An arginine near the end of a β-strand is the most distinctive feature of this site. Its long, positively charged side chain invites acidic partners, while the strand around it exposes backbone groups that can hydrogen-bond and the surface nearby is largely greasy. The target is a BON domain-containing protein from the Terrabacteria group, and the binder is a 94-residue helical minibinder. All structures and binding outcomes here are computed predictions, not laboratory measurements.

Target sequence: MPNPRRLYTIRIAGRLGATALSAFPSMACELRGSETVLTGRLEDRSALFGVLAQIEALDLDLVELRCVGSRARSPESGHDHSPDCG

Starting binder sequence: SISKEAKEIERELVEFIEKRPIEEAEELIELMESAVEGKIDYDEMEDELNKLIRQNPSFAEIVLIFMLYFELEKEEQEYVLSAMEKELKRRKAR

Folding the sequences together gives this model.
């Protein structure tokens, strides 16, 4: 069973330009239609809080915050550290 | 053996319980209990939390803290939830 807590996605209404995207250096960014999707990893959680702070500071419209891969939760198996890509 | 991270999460969630209308504080605790007890799955919980964000984007930080709460060990989850329930009880007594 894969570890379900690996990625977080943040959806923002609007297409962020290069200057705005530079505020999110630790996130993978994807423009999707009229939205921007930022993706970060669990290990970089301070960056996720920083992203939320930047979203507020830039007055951007946060649409959704999700944990990708946690939809089908599994019982923990006892391994505390799993390197992951997946 | 309560980690620094769990204590920080506890502080943020208890502050939320302290400052919000009692009905909202009760709803958050009920949502957390339902998710911990398996009465709703994680996706249902995320959907409910995202409804809060769409209504008021300023909730994004507390929602992220709530999601981080579920990353904690079971002992730490109980520690945090107990602290939140204690604060709600204290508010109802005044």
């Amino acid at each position: 069973m894969p570890n379900p807590r690996r990625l977080y996605t943040i959806r923002i209404a609007g297409r962020l330009g290069a200057t705005a995207l530079s505020a999110f250096p630790s996130m993978a960014c994807e423009l999707r239609g009229s939205e921007t999707v930022l993706t970060g990893r669990l290990e970089d959680r301070s960056a996720l809080f920083g992203v939320l702070a930047q979203i507020e500071a830039l007055d951007l419209d946060l649409v959704e915050l999700r944990c990708v891969g946690s939809r089908a939760r599994s019982p923990e198996s006892g391994h505390d550290h799993s390197p992951d890509c997946g | 053996s309560i980690s620094k991270e769990a204590k920080e999460i506890e502080r943020e969630l208890v502050e939320f319980i302290e400052k919000r209308p009692i009905e909202e504080a009760e709803e958050l605790i009920e949502l957390m209990e339902s998710a911990v007890e398996g009465k709703i799955d994680y996706d249902e919980m995320e959907d409910e939390l995202n409804k809060l964000i769409r209504q008021n984007p300023s909730f994004a930080e507390i929602v992220l803290i709530f999601m981080l709460y579920f990353e904690l060990e079971k002992e730490e989850q109980e520690y945090v939830l107990s602290a939140m329930e204690k604060e709600l009880k204290r508010r109802k007594a005044r």

The arginine is the target's R66. In the starting model, the binder's helix 3 lies along the strand that holds it: E46 and D47 form salt bridges with R66, N50 reaches the backbone of L65, and I53 packs against L62. Helix 4 covers a greasy patch, where L64 meets the target's L48, F49, L52 and L65. On helix 1, E5 pairs with the target's R45. Each candidate below is built on the best design so far, called the baseline. The heading names the substitution, so pause there and guess.

Candidate 1: E71Q

Taken alone, the E71Q variant may well bind the target more tightly than the baseline, so by prediction it becomes the new baseline. Position 71 is on the binder's helix 4. The glutamate hydrogen-bonds to the target's Y8 and packs against R5 and L42; the glutamine instead hydrogen-bonds to R6 and packs along it. Giving up a negative charge beside arginines looks costly on paper. A likely reason it is tolerated is that glutamine has the same length and still hydrogen-bonds.

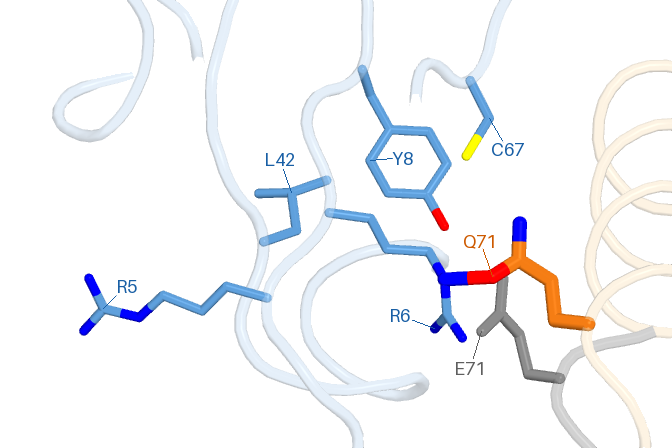
Close-up of E71Q, with the old side chain in gray, the new one in orange and the target's R5, R6, Y8, L42 and C67 in blue. Here and below, any dashes link polar atoms that lie close in one sampled model; the text goes by what most predictions agree on, which may be fewer bonds.

Candidate 2: E46Q

In this binder, E46Q boosts predicted binding, and the substitution is carried forward. Position 46 sits on helix 3, facing the target's R66 and C67. The glutamate has a salt bridge with R66 and a hydrogen bond to the backbone of C67. Glutamine loses the salt bridge but keeps the backbone hydrogen bond, and now packs against both residues. Elsewhere, the backbone of the binder's D43 gains a hydrogen bond to R66. Perhaps a neutral, polar side chain suits this spot because D47 already supplies a negative charge to R66.

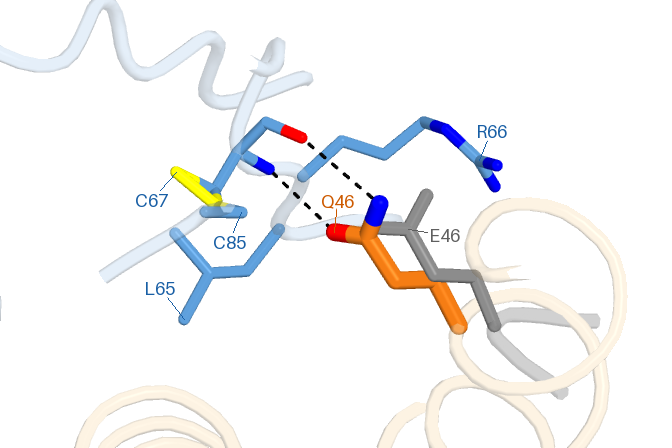
Close-up of E46Q, with the target's L65, R66, C67 and C85.

Candidate 3: I29L

The I29L variant's affinity probably sinks below the baseline, which stays as it was. Position 29 lies on helix 2, and neither the isoleucine nor the leucine has a steady contact with the target. The interface therefore offers no explanation. Leucine has the same number of carbons but branches at a different point, so the change may act through the binder's own packing; that is only an inference.

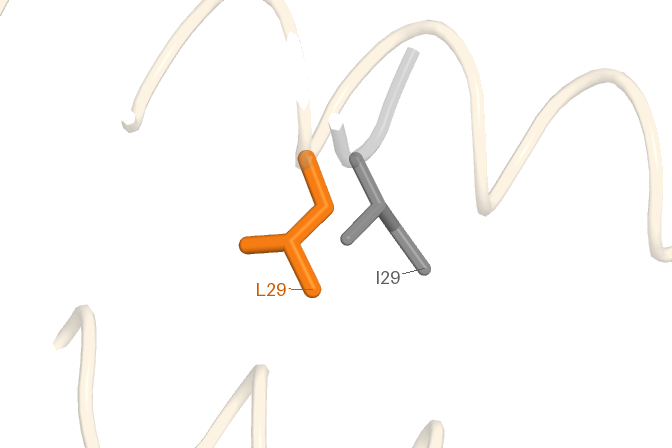
Close-up of I29L, where no target residue is close enough to be drawn.

Candidate 4: I65G

The model suggests that I65G leaves affinity for the target where it was, and the baseline is kept. On helix 4, I65 packs against the target's F49. Glycine has no side chain to do so, and the contact disappears. The flat prediction suggests that this contact contributes little by itself. One caution applies: glycine generally makes helices more flexible, so an even score is no reason to prefer it.

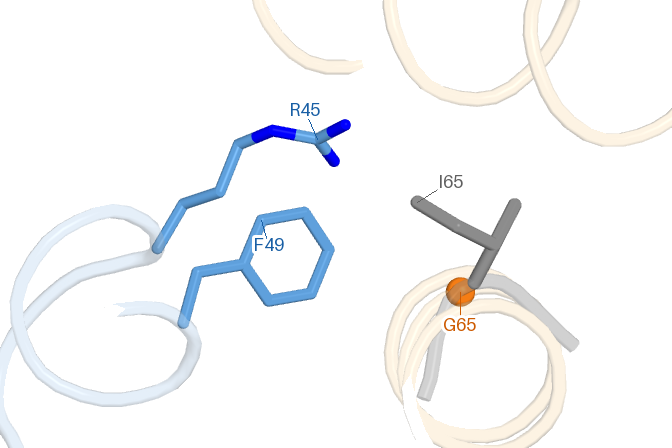
Close-up of I65G, with the target's R45 and F49.

Candidate 5: Q46W

Predicted binding of this binder to the target, given Q46W, drops by a wide margin, and the substitution is set aside. In the baseline, Q46 packs against the target's R66 and C67 and hydrogen-bonds to the backbone of C67. With tryptophan, the model no longer settles on a trustworthy arrangement, so no new contacts can be read from it. A plausible reason is that tryptophan is far bulkier and mostly nonpolar, a poor stand-in for a compact amide.

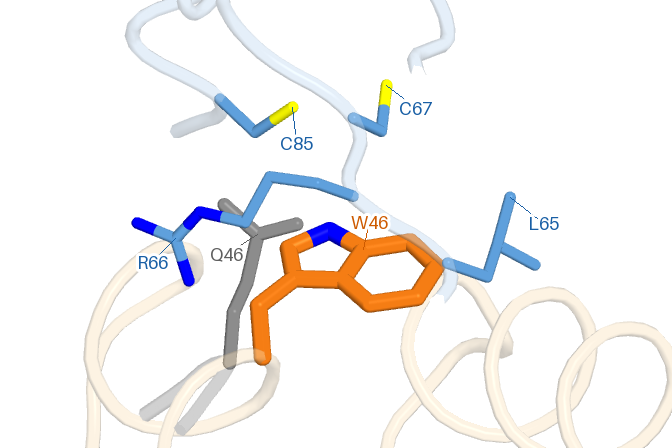
Close-up of Q46W, with the target's L65, R66, C67 and C85.

Candidate 6: I53V

Looking at I53V, the predicted binding verdict is strongly unfavorable, and the baseline stands. I53 is on helix 3, packed against the target's L62. Valine is just as greasy but one carbon smaller, and with it the model gives no pose worth trusting. The inference is that greasiness alone does not satisfy this position: the side chain also has to be large enough to fill its place against L62.

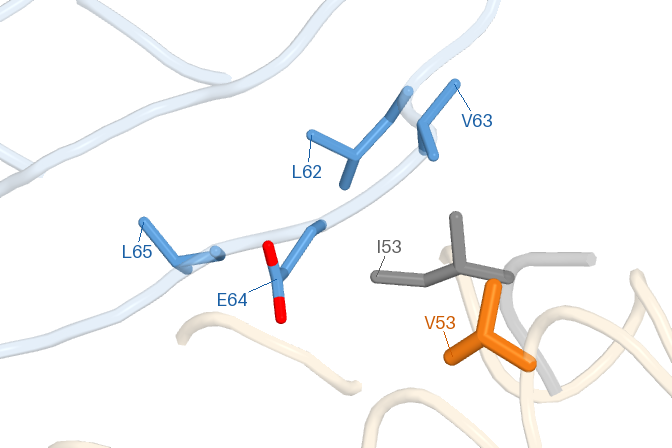
Close-up of I53V, with the target's L62, V63, E64 and L65.

Candidate 7: E12D

Taken alone, the E12D variant may well bind the target less tightly than the baseline, by prediction, and it is not kept. E12 sits on helix 1 and forms a salt bridge with the target's R45. Aspartate keeps the charge and that salt bridge, but the binder's nearby E8 loses its own salt bridge with R45. Two other changes look helpful: L68 gains packing on the target's L48, and E61 no longer crowds the like-charged E56. The shorter acid probably holds R45 less well within this acidic cluster.

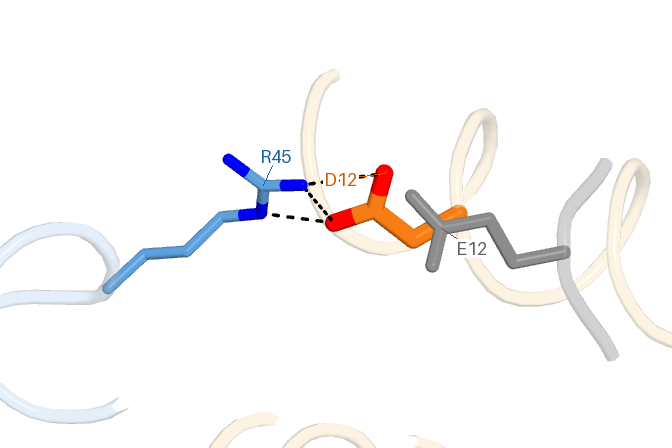
Close-up of E12D, with the target's R45.

Candidate 8: L68F

In this binder, L68F reduces predicted binding, so the baseline is unchanged. L68, on helix 4, packs against the target's R45. Phenylalanine still touches R45 and adds D44 and L48, which makes the result look odd if contacts are simply tallied. The contacts do not explain it. Phenylalanine is larger and rigidly flat, so it may fit less comfortably here, but that remains a guess.

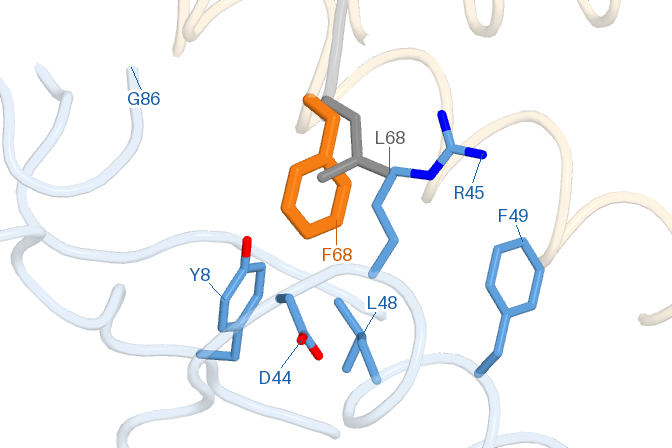
Close-up of L68F, with the target's Y8, D44, R45, L48, F49 and G86.

Candidate 9: I53R

The I53R variant's affinity probably sinks far below the baseline, and the substitution goes no further. This is the helix 3 position that packs against the target's L62. Arginine is long and positively charged where isoleucine is compact and greasy, and the predicted pose is too uncertain to interpret. The probable trouble is polarity: a charged group gains nothing from a leucine and pays to leave water.

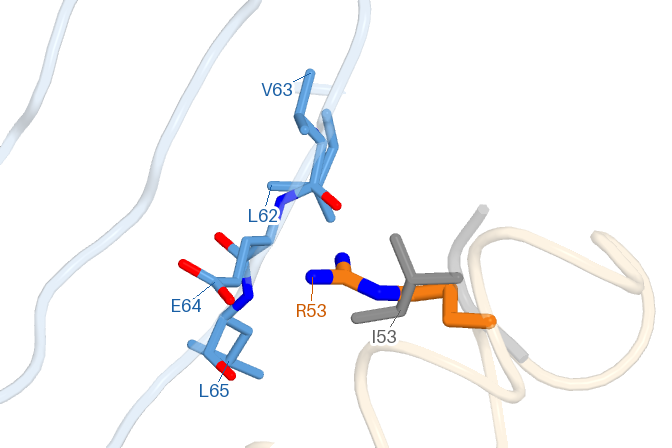
Close-up of I53R, laid onto the earlier design's pose, with the target's L62, V63, E64 and L65.

Candidate 10: E12R

The model suggests that E12R leaves affinity for the target lower than before, and the baseline holds. The substitution reverses the charge facing the target's R45. The new arginine pairs with the target's E56 instead, and the whole pose shifts. A60 and L64 gain packing on the target's L62, and E8 on F49. In exchange, E8 loses its salt bridge with R45, and D43 loses both its salt bridge and its backbone hydrogen bond to R66. Repulsion between like charges at R45 is the likely cause.

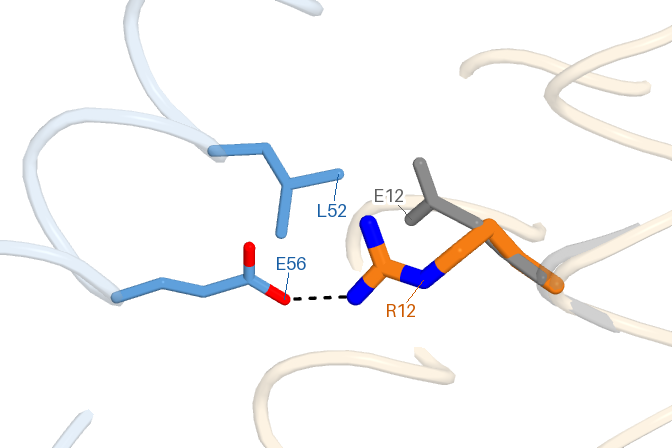
Close-up of E12R, with the old binder laid onto the new pose and the target's L52 and E56.

Candidate 11: E12G

Predicted binding of this binder to the target, given E12G, drops, and E12 remains in the baseline. Glycine makes no steady contact with the target, so the salt bridge from position 12 to R45 is gone. E8's salt bridge with R45 goes too. The natural inference is that R45 is left without acidic partners it had before.

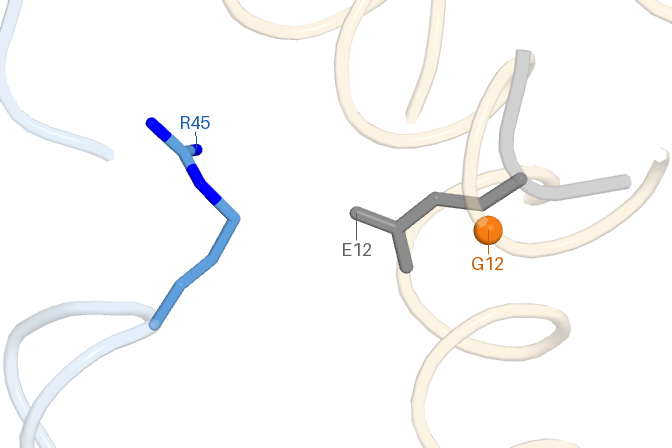
Close-up of E12G, with the target's R45.

Candidate 12: I53Y

Looking at I53Y, the predicted binding verdict is strongly unfavorable, and I53 stays. Here the model does show contacts: tyrosine still packs against the target's L62 and adds a hydrogen bond to its backbone, while E61 moves out of its like-charge clash with E56. On paper, that is a gain. Tyrosine is much larger than isoleucine, though, and the extra bulk probably costs more than the hydrogen bond returns.

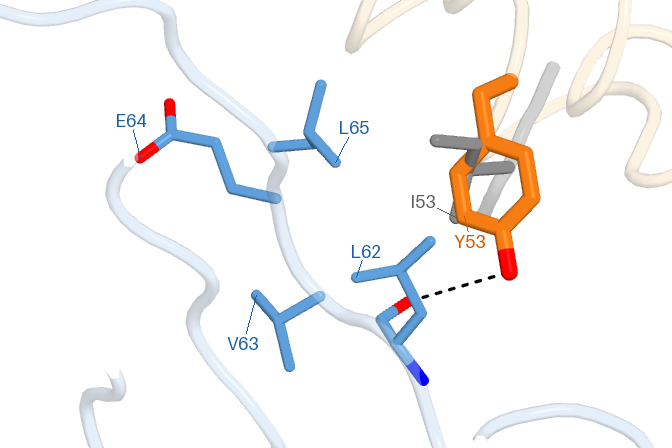
Close-up of I53Y, with the target's L62, V63, E64 and L65.

Candidate 13: D43N/Q71Y

Taken together, the D43N/Q71Y substitutions may well leave the binder holding the target far less tightly than the baseline, by prediction, and neither is kept. On helix 3, D43 has a salt bridge with the target's R66 and a hydrogen bond to it from its backbone. On helix 4, Q71 has only light contact with N3, R6 and Y8 in this baseline. Neither new side chain is placed reliably. Asparagine lacks the charge for a salt bridge and tyrosine is far bulkier than glutamine, but the pair cannot show which matters more.

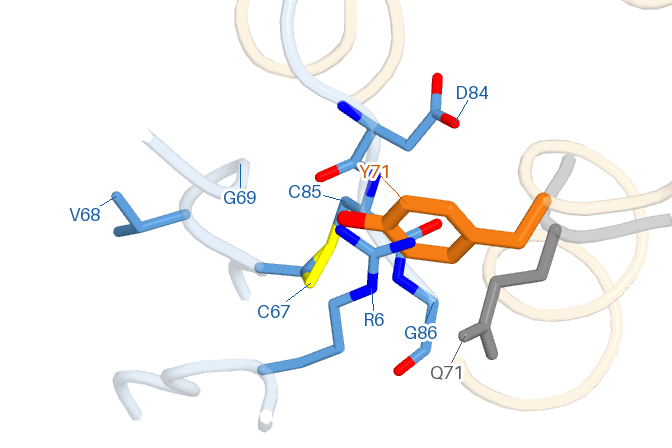
Close-up of Q71Y, laid onto the earlier design's pose, with the target's R6, C67, V68, G69, D84, C85 and G86.

Candidate 14: D43E/E61K

In this binder, D43E/E61K reduces predicted binding, and both substitutions are dropped. At position 43, glutamate keeps the salt bridge with the target's R66, but the backbone hydrogen bond to R66 is lost. At position 61 on helix 4, lysine keeps packing against F49 and removes the like-charge contact with the target's E56. That second change looks sensible by charge, so the lost hydrogen bond may weigh more. With two substitutions at once, the blame stays unassigned.

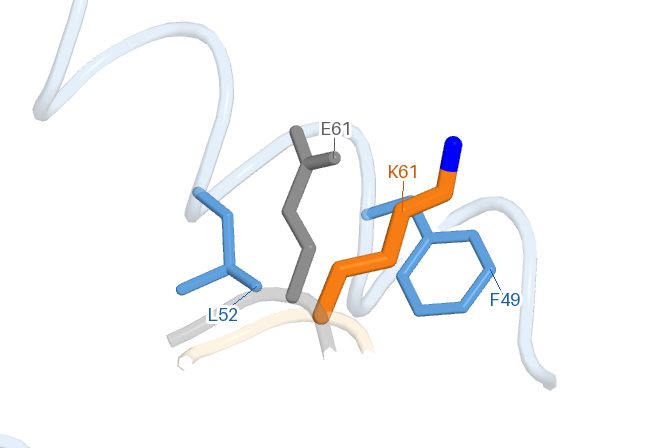
Close-up of E61K, with the target's F49 and L52.

Candidate 15: Q46H

The Q46H variant's affinity probably sinks below the baseline, which keeps its glutamine. Histidine reproduces every listed contact: packing on the target's R66 and C67, and the hydrogen bond to the backbone of C67. The contacts therefore do not account for the loss. Histidine swaps a flexible amide for a rigid ring, which may suit the spot less well.

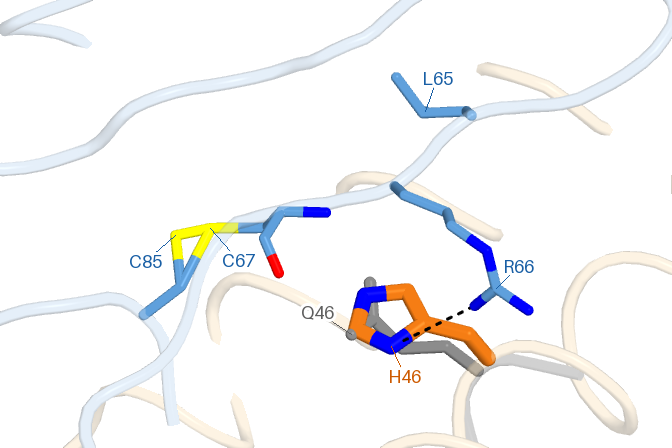
Close-up of Q46H, with the target's L65, R66, C67 and C85.

Candidate 16: Q46M

The model suggests that Q46M leaves affinity for the target far lower than before, and the baseline is retained. Methionine is flexible and similar in length to glutamine, so the main difference is polarity. The model finds no dependable pose for it. The likely reason is that methionine cannot replace the amide's hydrogen bond to the backbone of C67.

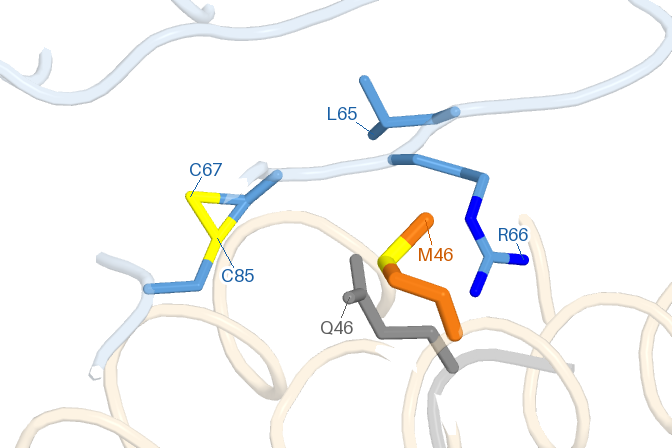
Close-up of Q46M, laid onto the earlier design's pose, with the target's L65, R66, C67 and C85.

Candidate 17: D47P

Predicted binding of this binder to the target, given D47P, drops by a wide margin, and D47 stays. This helix 3 aspartate forms a salt bridge with the target's R66, although it also sits near the like-charged E64. Proline has no charge to offer R66, and it generally disrupts a helix when placed inside one. Either effect could hurt, and the pose is too uncertain to separate them.

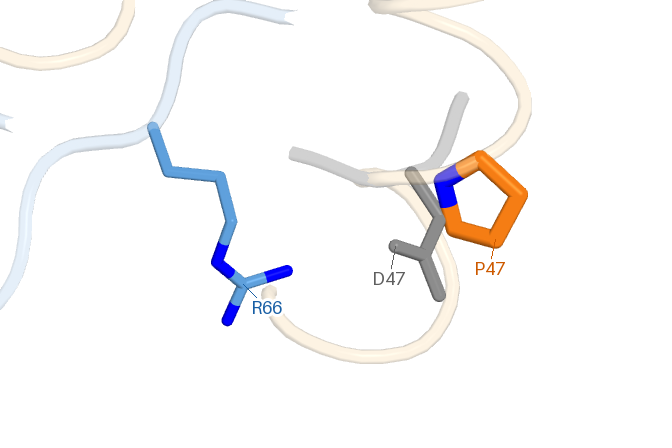
Close-up of D47P, with the target's R66.

Candidate 18: P57K/M67I

Looking at P57K/M67I, the predicted binding verdict is favorable, and both substitutions enter the baseline. Both positions are on helix 4. P57 only grazes the target's D61 and L62, whereas K57 packs against D61 and forms a salt bridge with it. M67 packs against L65 and R66; I67 keeps L65 and gives up R66. The new charge pairing is an appealing explanation, but the two changes were not tested apart, so the credit is shared.

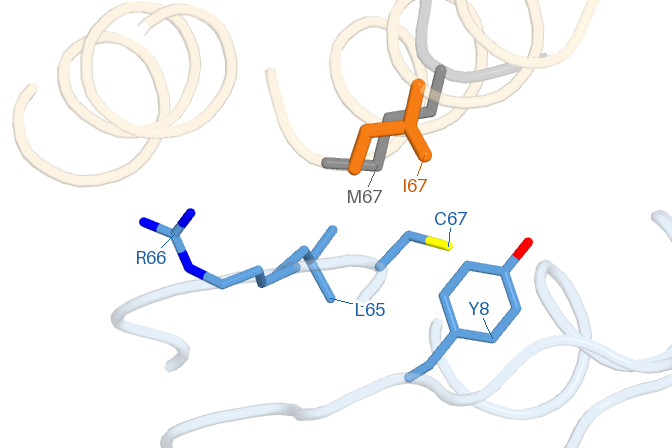
Close-up of M67I, with the target's Y8, L65, R66 and C67.

The best design overall

The last baseline is the overall best, carrying E71Q, E46Q, P57K and M67I. It is predicted to bind far better than the starting design, and its modelled interface is confident.

Final binder sequence: SISKEAKEIERELVEFIEKRPIEEAEELIELMESAVEGKIDYDEMQDELNKLIRQNKSFAEIVLIFILYFQLEKEEQEYVLSAMEKELKRRKAR

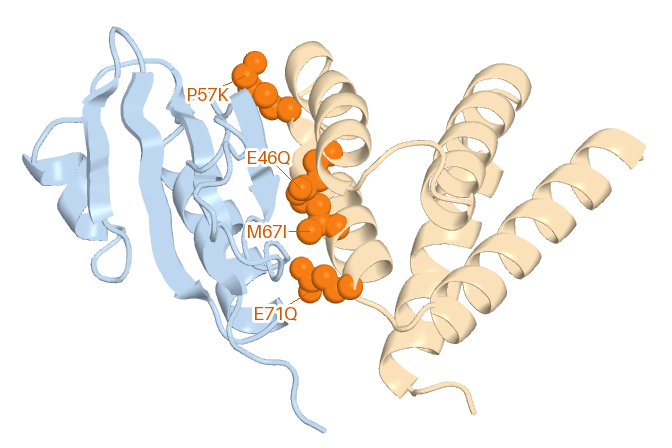
The whole final complex, with the target in pale blue, the binder in pale orange and the side chains that differ from the start as orange spheres.

What this target wants from a binder

The predictions favor a helix 3 that meets the target's edge around R66 with a mix of charge and neutral polarity. Position 46 calls for glutamine: glutamate and histidine are predicted to be weaker, and tryptophan and methionine much weaker. A hydrogen bond to the backbone of C67 seems useful but not sufficient, since histidine makes it too. Keep an aspartate at 47 and avoid proline there. Aspartate at 43 is the safer choice, though its alternatives were only tried alongside other substitutions.

Position 53 is the least forgiving. Against L62, the predictions favor isoleucine over something smaller (valine), larger (tyrosine) or charged (arginine).

On helix 1, position 12 wants a full-length acid facing R45; shortening it, removing it or reversing its charge is each predicted to weaken binding. On helix 4, leucine is preferred to phenylalanine at 68, while the contact of I65 with F49 appears dispensable. Glutamine serves better than glutamate at 71, and tyrosine there is doubtful, having been tried only together with D43N. Lysine at 57, opposite D61, and isoleucine at 67, against L65, are favored as a pair.

The wider lesson is to match charge where the target offers a clear partner, keep greasy contacts well sized, and distrust a simple count of contacts: some substitutions that keep or add them are still predicted to bind less well.